# Designing a minibinder against a Clostridium ATPase

The site on this Clostridium ATPase asks a binder to do two kinds of chemistry at once. Isoleucine and phenylalanine side chains offer a greasy surface to cover, but aspartate, glutamate, lysine and asparagine lie among them, and these polar groups are costly to bury without a partner. The binder is an 89-residue helical miniprotein. All structures and outcomes here are computed, so they are a model's predictions of binding and not measurements.

Target sequence: MKVIKRDGEVENFEISKIKVSIMKASDDIDEPLNKGDISSIGDIVEEFIKKNYRDSIKSSEIHDIVVNILEKNAFKNIAKAYDRTYDKAIR

Starting binder: MFKKIERMIKKLSLRQLLIFYMYLAVLLAGESKEAEEILEAMRKKIERIGPENVDEKELANALIEAVSHVKENKEIMEKIENFLEKMLQ

Folding the sequences together gives this model.
């Protein structure tokens, strides 16, 4: 699975990067997720991507998936924090 | 395998049940009409009353019932068991 970044660069899909970003967002707002929660959310994201994408996915699509999953699991504050880091166009 | 999964689901907190619900909604899409109907009914209820107001026992029983409709699919059941084991470690 390849990730197409905003600038057109291509990289390998690494679920660990997504888990780190979620962990950082939860830490930023002092609402820490435990390791189990982070792993579980990562597995949900990975399963969704595997079911709906074959060879590649845009980084913007990954972002939208993660925000949506966090919001549906009552993690709205973490979703907002995660969303802010993407808006800075660093990811 | 199903009886073990049932016991594991009953150990989950409300927060963990909501996460597991989302996993099943993704995993079971296209796998069982019956499971999809149960999960959609829970989706509507969660949206209507808010996740914090969901009855823990009601959600657990709904998820157990949803899993019962895919219990003959070994691949799916192994994924469910692995997910639950990670949640409970």
């Amino acid at each position: 699975m390849k990730v197409i970044k905003r600038d057109g660069e291509v990289e390998n899909f690494e679920i660990s990067k997504i888990k780190v970003s979620i962990m950082k967002a939860s830490d930023d707002i002092d609402e820490p997720l435990n390791k189990g929660d982070i792993s579980s959310i990562g597995d949900i994201v990975e399963e969704f991507i595997k079911k709906n994408y074959r060879d590649s996915i845009k980084s913007s699509e990954i972002h939208d998936i993660v925000v949506n999953i966090l919001e549906k699991n009552a993690f709205k504050n973490i979703a907002k924090a995660y969303d802010r880091t993407y808006d800075k166009a660093i990811r | 395998m199903f009886k073990k999964i049932e016991r594991m689901i009953k150990k989950l907190s409300l927060r963990q049940l909501l996460i597991f619900y989302m996993y099943l909604a993704v995993l079971l899409a296209g796998e069982s009409k019956e499971a999809e109907e149960i999960l959609e009914a829970m989706r509507k209820k969660i949206e209507r009353i808010g996740p914090e107001n969901v009855d823990e026992k009601e959600l657990a029983n709904a998820l157990i019932e949803a899993v019962s409709h895919v219990k003959e699919n070994k691949e799916i059941m192994e994924k469910i068991e692995n997910f639950l084991e990670k949640m409970l470690q």

## The starting interface

The binder's helix 2 makes most of the contacts. Its Arg15 forms a salt bridge with the target's Asp37, and Ile19 rests against the same aspartate. Further along, binder Met22, Tyr23 and Val26 cover a helical surface that includes target Ile44, Glu47, Phe48 and Ile69. The backbone of binder Val26, Leu27 and Ala29 hydrogen-bonds to target Lys51.

From binder helix 5, Phe83 lies over target Ser40, Asp43 and Ile44, while Lys79 and Lys86 pair with target Glu47 and Asp43 respectively. Binder Pro51 touches Ala74 in a target loop. Every swap below is made in the binder, and each trial is built on and compared with the best design so far.

## The helical face around target Ile44

Trial 1 combines V26M and F83Q, and is predicted to destabilize the complex. Binder Val26 had sat against target Glu47 and Phe48, and Phe83 had covered the Ile44 patch. With a longer, flexible methionine and a polar glutamine in their places, the model cannot dock the binder reliably. Either swap could be responsible, and neither is kept.

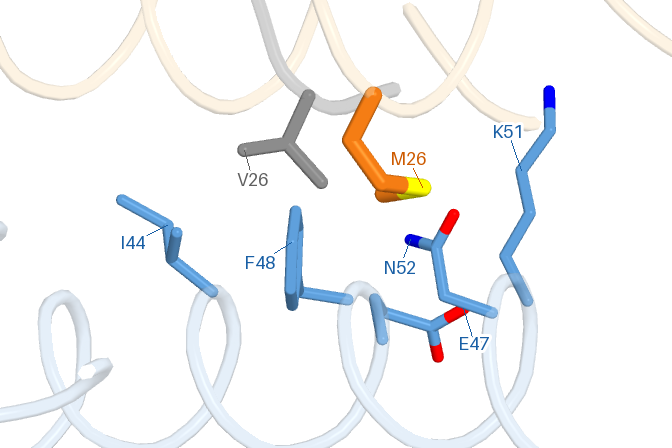
V26M beside target Ile44, Glu47, Phe48, Lys51 and Asn52, with the old side chain gray, the new one orange and target residues blue. Dashes in these pictures mark polar contacts in a single prediction; some don't hold up in repeat predictions, and the text doesn't count them.

In trial 2, Y23V, E31M and K86E together bring a large predicted destabilization, with no dependable binding arrangement. Valine is much shorter than the Tyr23 that reached target Ile44 and Glu47, and Glu86 puts a negative charge where lysine paired with target Asp43. Both are plausible costs. Binder Glu31 had only grazed target Lys51, but the three effects cannot be separated. The starting design stays.

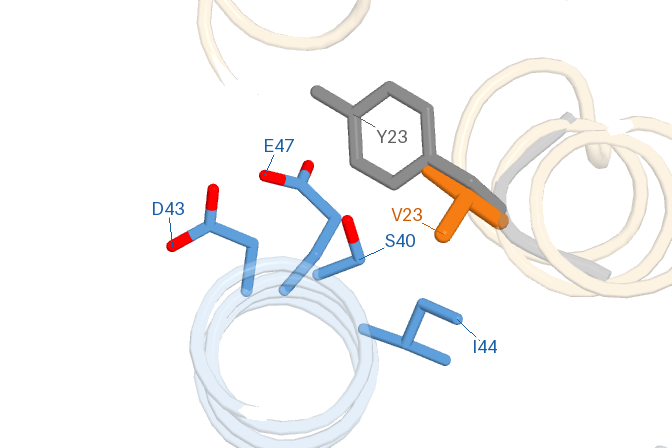
Y23V, with the variant laid onto the earlier design's pose, near target Ser40, Asp43, Ile44 and Glu47.

Trial 3 introduces A25T and A62V, which are predicted to stabilize the complex. Neither position, in binder helices 2 and 4, holds a lasting contact with the target before or after. Elsewhere, binder Arg15 leaves target Phe75 and Met22 leaves target Lys72. The contacts do not explain the gain, although the larger side chains might adjust how the binder's helices sit together. Both swaps enter the best design so far.

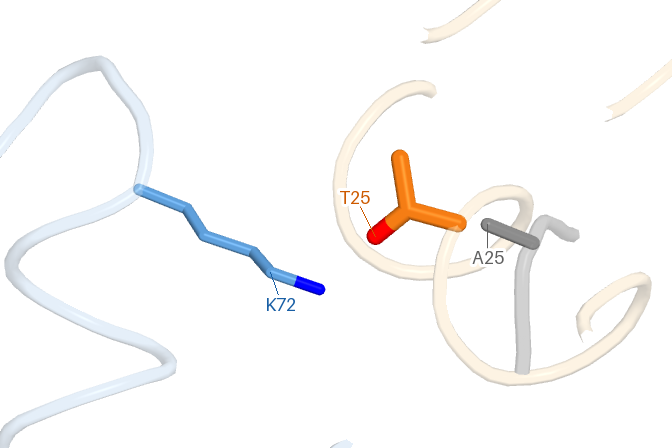
A25T, shown with target Lys72.

F83L, alone in trial 4, is predicted to destabilize the complex greatly. The phenyl ring had lain over target Ser40 and Ile44, and with leucine the binder has no convincing placement. Since leucine is also hydrophobic, the inference is that this position needs the size and flat shape of the ring as well. Phe83 stays.

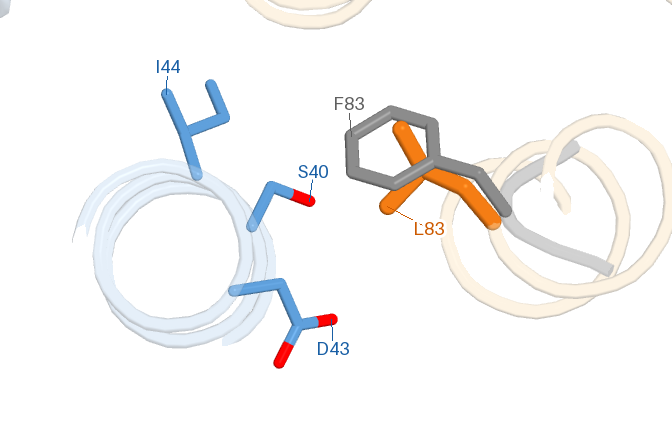
F83L next to target Ser40, Asp43 and Ile44.

Trial 5 pairs R15D with L27F, and the predicted complex is far less stable. Aspartate replaces the arginine that bridged to target Asp37, which would turn attraction into repulsion. Binder Leu27 had bonded to target Lys51 through its backbone, so a bulky ring there has no obvious job. The model settles on no clear pose, the blame cannot be divided, and both swaps are dropped.

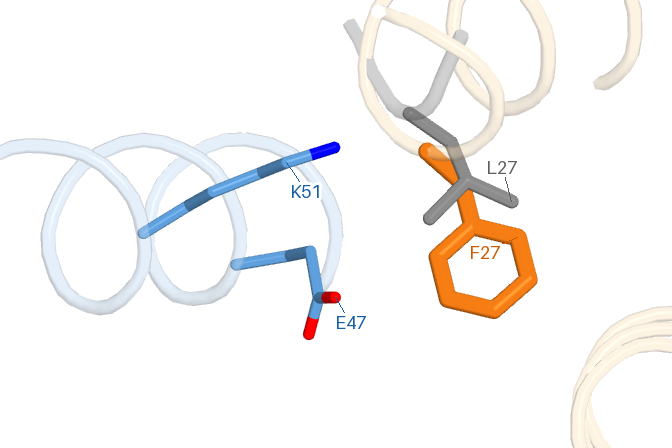
L27F beside target Glu47 and Lys51.

## The target's Asn73–Phe75 loop and the adjoining helices

With L18H, trial 6 is predicted to stabilize the complex substantially. Leucine at this helix 2 position touched target Ala74, whereas histidine reaches both Ala74 and Phe75. Binder Met22 also gains contact with target Ile41. A compact ring may fit well against the loop and help helix 2 settle into the neighbouring hydrophobic surface. His18 becomes part of the best design so far.

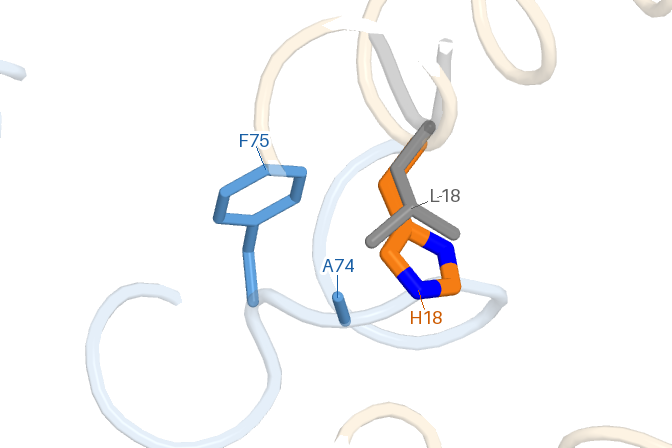
L18H against target Ala74 and Phe75.

Trial 7 makes the swaps M22L and L27Q, for a predicted loss of stability. Binder Met22 had spanned target Ile41, Ile44, Ile69, Asn73 and Phe75. The shorter, branched leucine keeps the last three but misses Ile41 and Ile44, while Gln27 retains the backbone bond to target Lys51. Binder His18 gains hydrogen bonds to target Asn73, but the Lys79 salt bridge to target Glu47 and the Pro51 contact with target Ala74 disappear. Lost reach at position 22 is a likely cause, though it is not tested alone. Neither swap is retained.

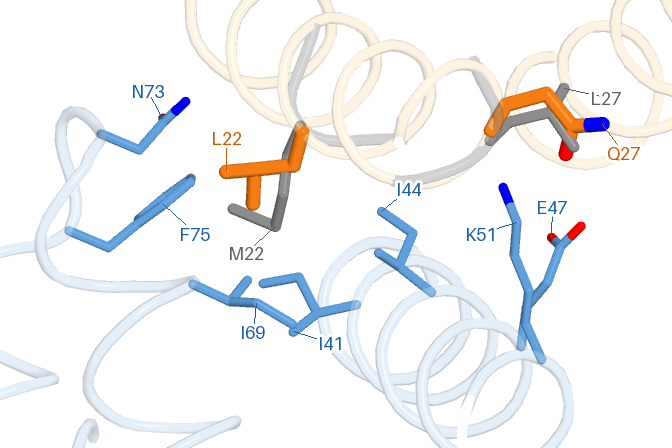
M22L and L27Q among target Ile41, Ile44, Glu47, Lys51, Ile69, Asn73 and Phe75.

Trial 8, F83H, is predicted to destabilize the complex sharply. Histidine still touches target Ser40 but gives up Ile44, and binder Arg15 loses its close packing against target Asp37. A smaller, polar ring seems to be a poor cover for isoleucine. Together with the leucine result, this suggests that position 83 needs a side chain that is both broad and nonpolar, so Phe83 remains.

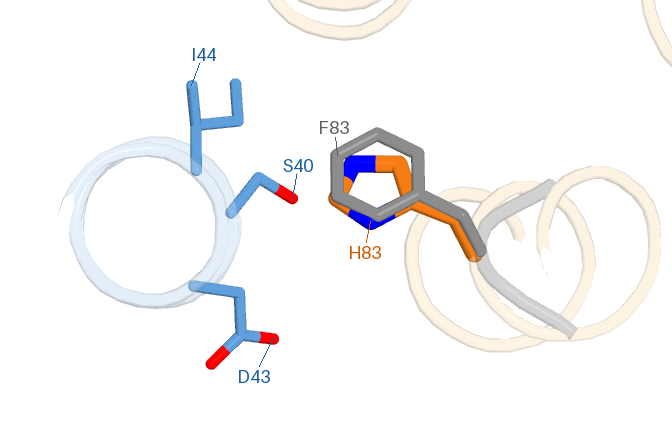
F83H near target Ser40, Asp43 and Ile44.

A large predicted destabilization follows H18F in trial 9. Where histidine lay against target Ala74 and Phe75, phenylalanine only brushes Asn73. Binder Met22 trades target Ile41 and Phe75 for Lys72, and Tyr21 comes away from target Asn73. The larger ring probably does not fit beside the loop and shifts helix 2. His18 is kept.

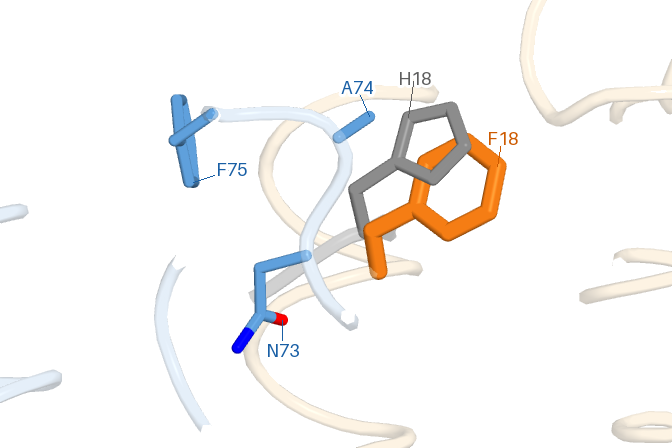
H18F with target Asn73, Ala74 and Phe75.

Trial 10 tests Y23F, and the complex is predicted to be much less stable. Only a hydroxyl group is removed, and the ring still meets target Ile44. Yet binder His18 loses target Ala74 and Phe75, and Tyr21 loses Asn73, while a salt bridge appears between binder Glu31 and target Lys51. The binder appears to shift away from the loop, although the contacts do not show why the hydroxyl matters. Tyr23 stays.

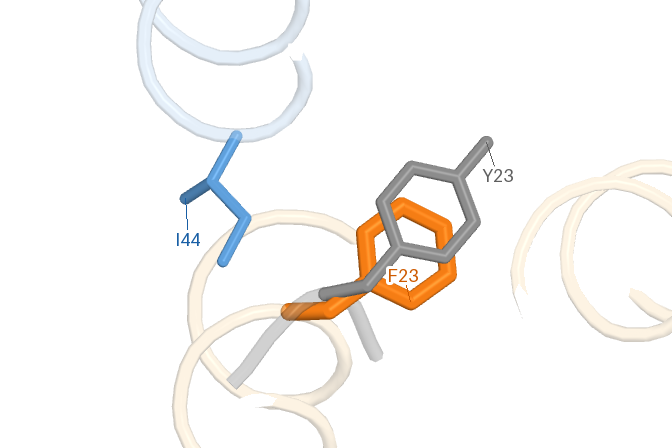
Y23F against target Ile44.

## The Asp37 end and the flanks of the interface

Trial 11 is L14F, which is predicted to destabilize the complex. Neither leucine nor phenylalanine at this helix 2 position stays in touch with the target, but binder His18, one turn along, loses target Phe75. The extra bulk may act indirectly through the binder's own packing. The swap is discarded.

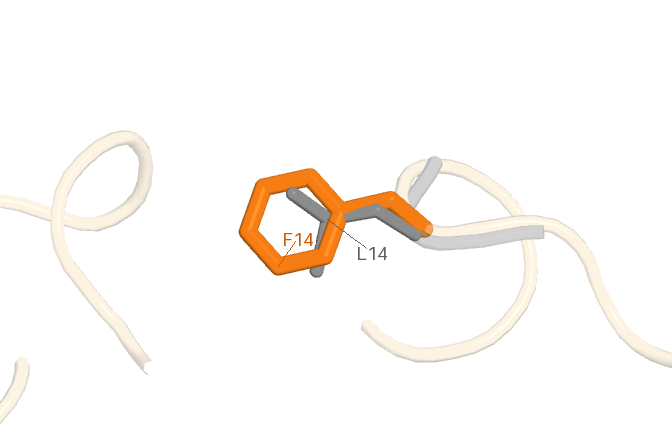
L14F, with no target residue close enough to be drawn.

R15M, I19A and R43E make up trial 12 and are predicted to destabilize the complex severely. Met15 cannot form arginine's salt bridge with target Asp37 and lies by Ala74 instead. Ala19 gives up isoleucine's contacts with target Asp37 and Phe75, making only a backbone hydrogen bond to Asn73. Glu43 loses arginine's faint contact with target Lys72, and binder His18 leaves the loop. Undoing the hold around Asp37 is a plausible cause, but no single swap can be blamed, and none is carried forward.

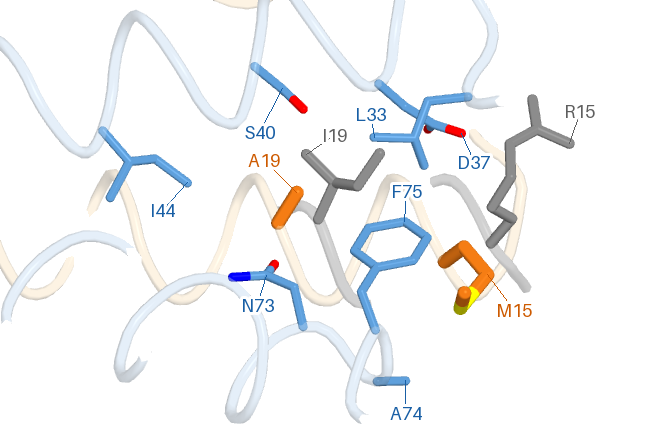
R15M and I19A amid target Leu33, Asp37, Ser40, Ile44, Asn73, Ala74 and Phe75.

In trial 13, R43K alone gives a far less stable predicted complex. The positive charge is conserved, and the arginine, in binder helix 3, had only skimmed target Lys72. Lysine makes no persistent contact. The losses appear in helix 2, where Arg15 loosens against target Asp37, His18 leaves target Phe75 and Met22 leaves target Ile41. Arg43 may support the binder's shape, but its own contact does not account for so large an effect. It is left in place.

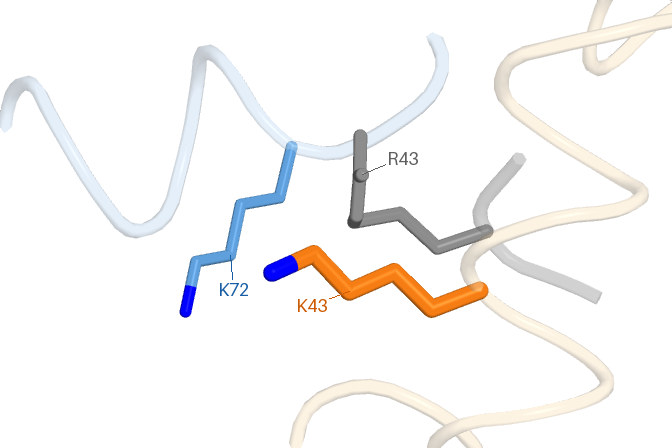
R43K, shown with target Lys72.

Trial 14 joins Y23W to F83N, and predicted stability falls steeply. Both original rings lay on target Ile44. Tryptophan adds bulk on one side, while asparagine removes nonpolar cover on the other, and the model finds no trustworthy docking. This fits the other trials at both positions without showing which swap costs more. Both are set aside.

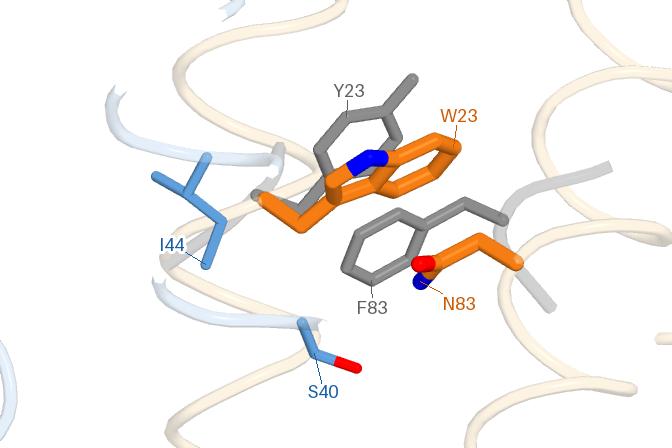
F83N and Y23W around target Ser40 and Ile44.

## The Lys51 end and the loop contacts

Trial 15 brings in Y21N, A29P and V54I, and is predicted to stabilize the complex. Asn21 touches target Asn73 more lightly than tyrosine did. Pro29 keeps the backbone hydrogen bond to target Lys51, and position 54, in a binder loop, remains away from the target. New contacts form between binder Arg15 and target Leu33 and between binder Ile19 and target Ile41, and binder Thr25 now hydrogen-bonds to target Asn73. Proline may stiffen its loop, and the smaller residue 21 may let helix 2 sit closer, but neither idea is tested separately. All three swaps join the best design so far.

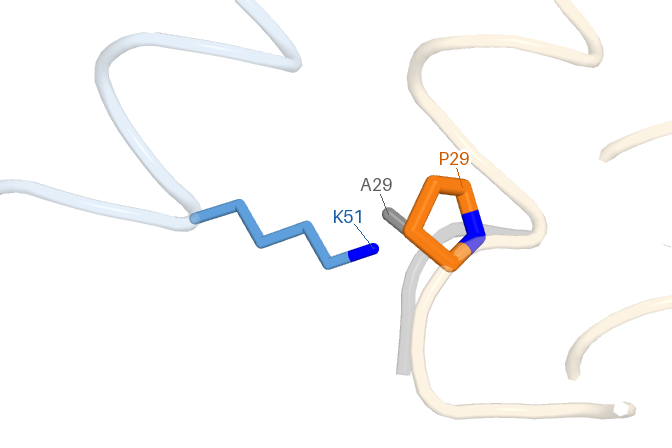
A29P beside target Lys51.

Trial 16, with H18L, T25A and A41K, leaves predicted stability about the same. Leu18 now touches both target Ala74 and Phe75, as histidine does. Ala25 loses the hydrogen bond to target Asn73, and binder position 41 stays clear of the target. Histidine's earlier advantage therefore may depend on the surrounding residues, unless the other swaps mask a loss. The best design so far is unchanged.

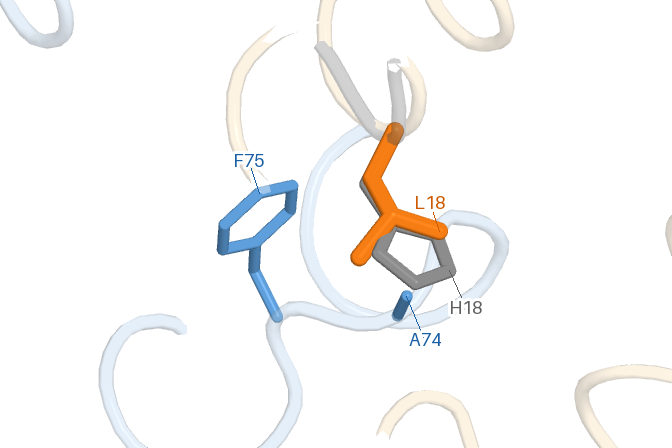
H18L against target Ala74 and Phe75.

P51A, in trial 17, is predicted to neither stabilize nor destabilize the complex appreciably. Alanine touches target Ala74 just as proline does, suggesting that a small nonpolar side chain is enough in this binder loop. Pro51 is retained.

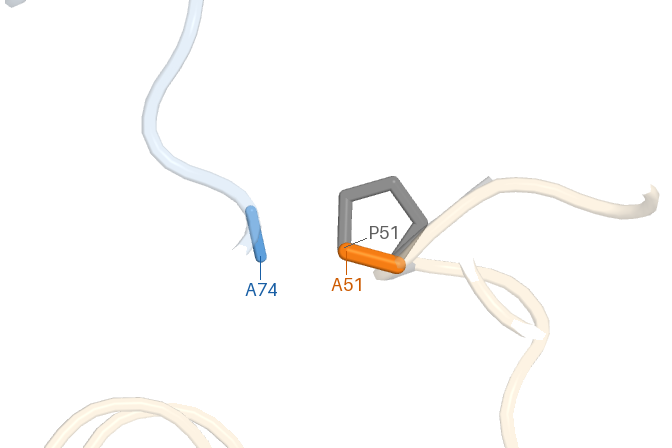
P51A next to target Ala74.

Trial 18 tries V26I, with essentially no change in predicted stability. Isoleucine keeps valine's contacts with target Ile44, Glu47 and Phe48 and its backbone bond to Lys51. Binder Tyr23 gains packing and a hydrogen bond with target Glu47, while Leu27 and Pro29 lose their backbone bonds to target Lys51. These changes may cancel out, and Val26 stays.

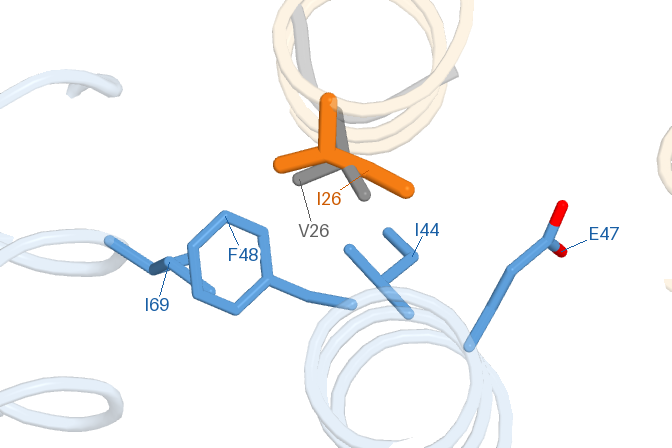
V26I among target Ile44, Glu47, Phe48 and Ile69.

## What this target wants

The best design overall comes from trial 15 and carries L18H, Y21N, A25T, A29P, V54I and A62V. It is predicted to form a far more stable complex than the starting binder, and the model is confident of its interface.

Final binder: MFKKIERMIKKLSLRQLHIFNMYLTVLLPGESKEAEEILEAMRKKIERIGPENIDEKELANVLIEAVSHVKENKEIMEKIENFLEKMLQ

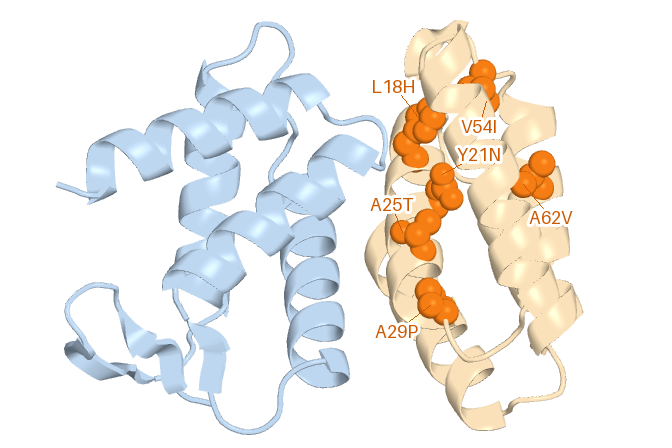
The whole final complex, with the target pale blue, the binder pale orange and the side chains that differ from the start shown as orange spheres.

The predictions favor a binder that covers the target's hydrophobic surface with closely fitted side chains. Phe83 and Tyr23 lie on target Ile44, and even the conservative swaps F83L and Y23F are predicted to be very costly. Position 22 appears to need methionine's long, flexible reach from target Ile41 and Ile44 to Ile69 and Phe75, with Ile19 alongside. Position 26 accepts valine or isoleucine. Against target Ala74 and Phe75, the predictions favor histidine at position 18, with leucine apparently workable in the later design and phenylalanine disfavored. Position 51 can be proline or alanine.

Around this core, the favored design sets binder Arg15, Lys79 and Lys86 opposite target Asp37, Glu47 and Asp43, although none of these salt bridges is tested alone. It also offers Thr25 to target Asn73 and backbone groups at positions 26, 27 and 29 to target Lys51.

The predictions argue against reversing those charges, shrinking the side chains over target Ile44 or making them polar, and adding bulk at binder positions 14 and 18. They also favor keeping binder Arg43, since a residue that hardly meets the target can still shape the modelled interface.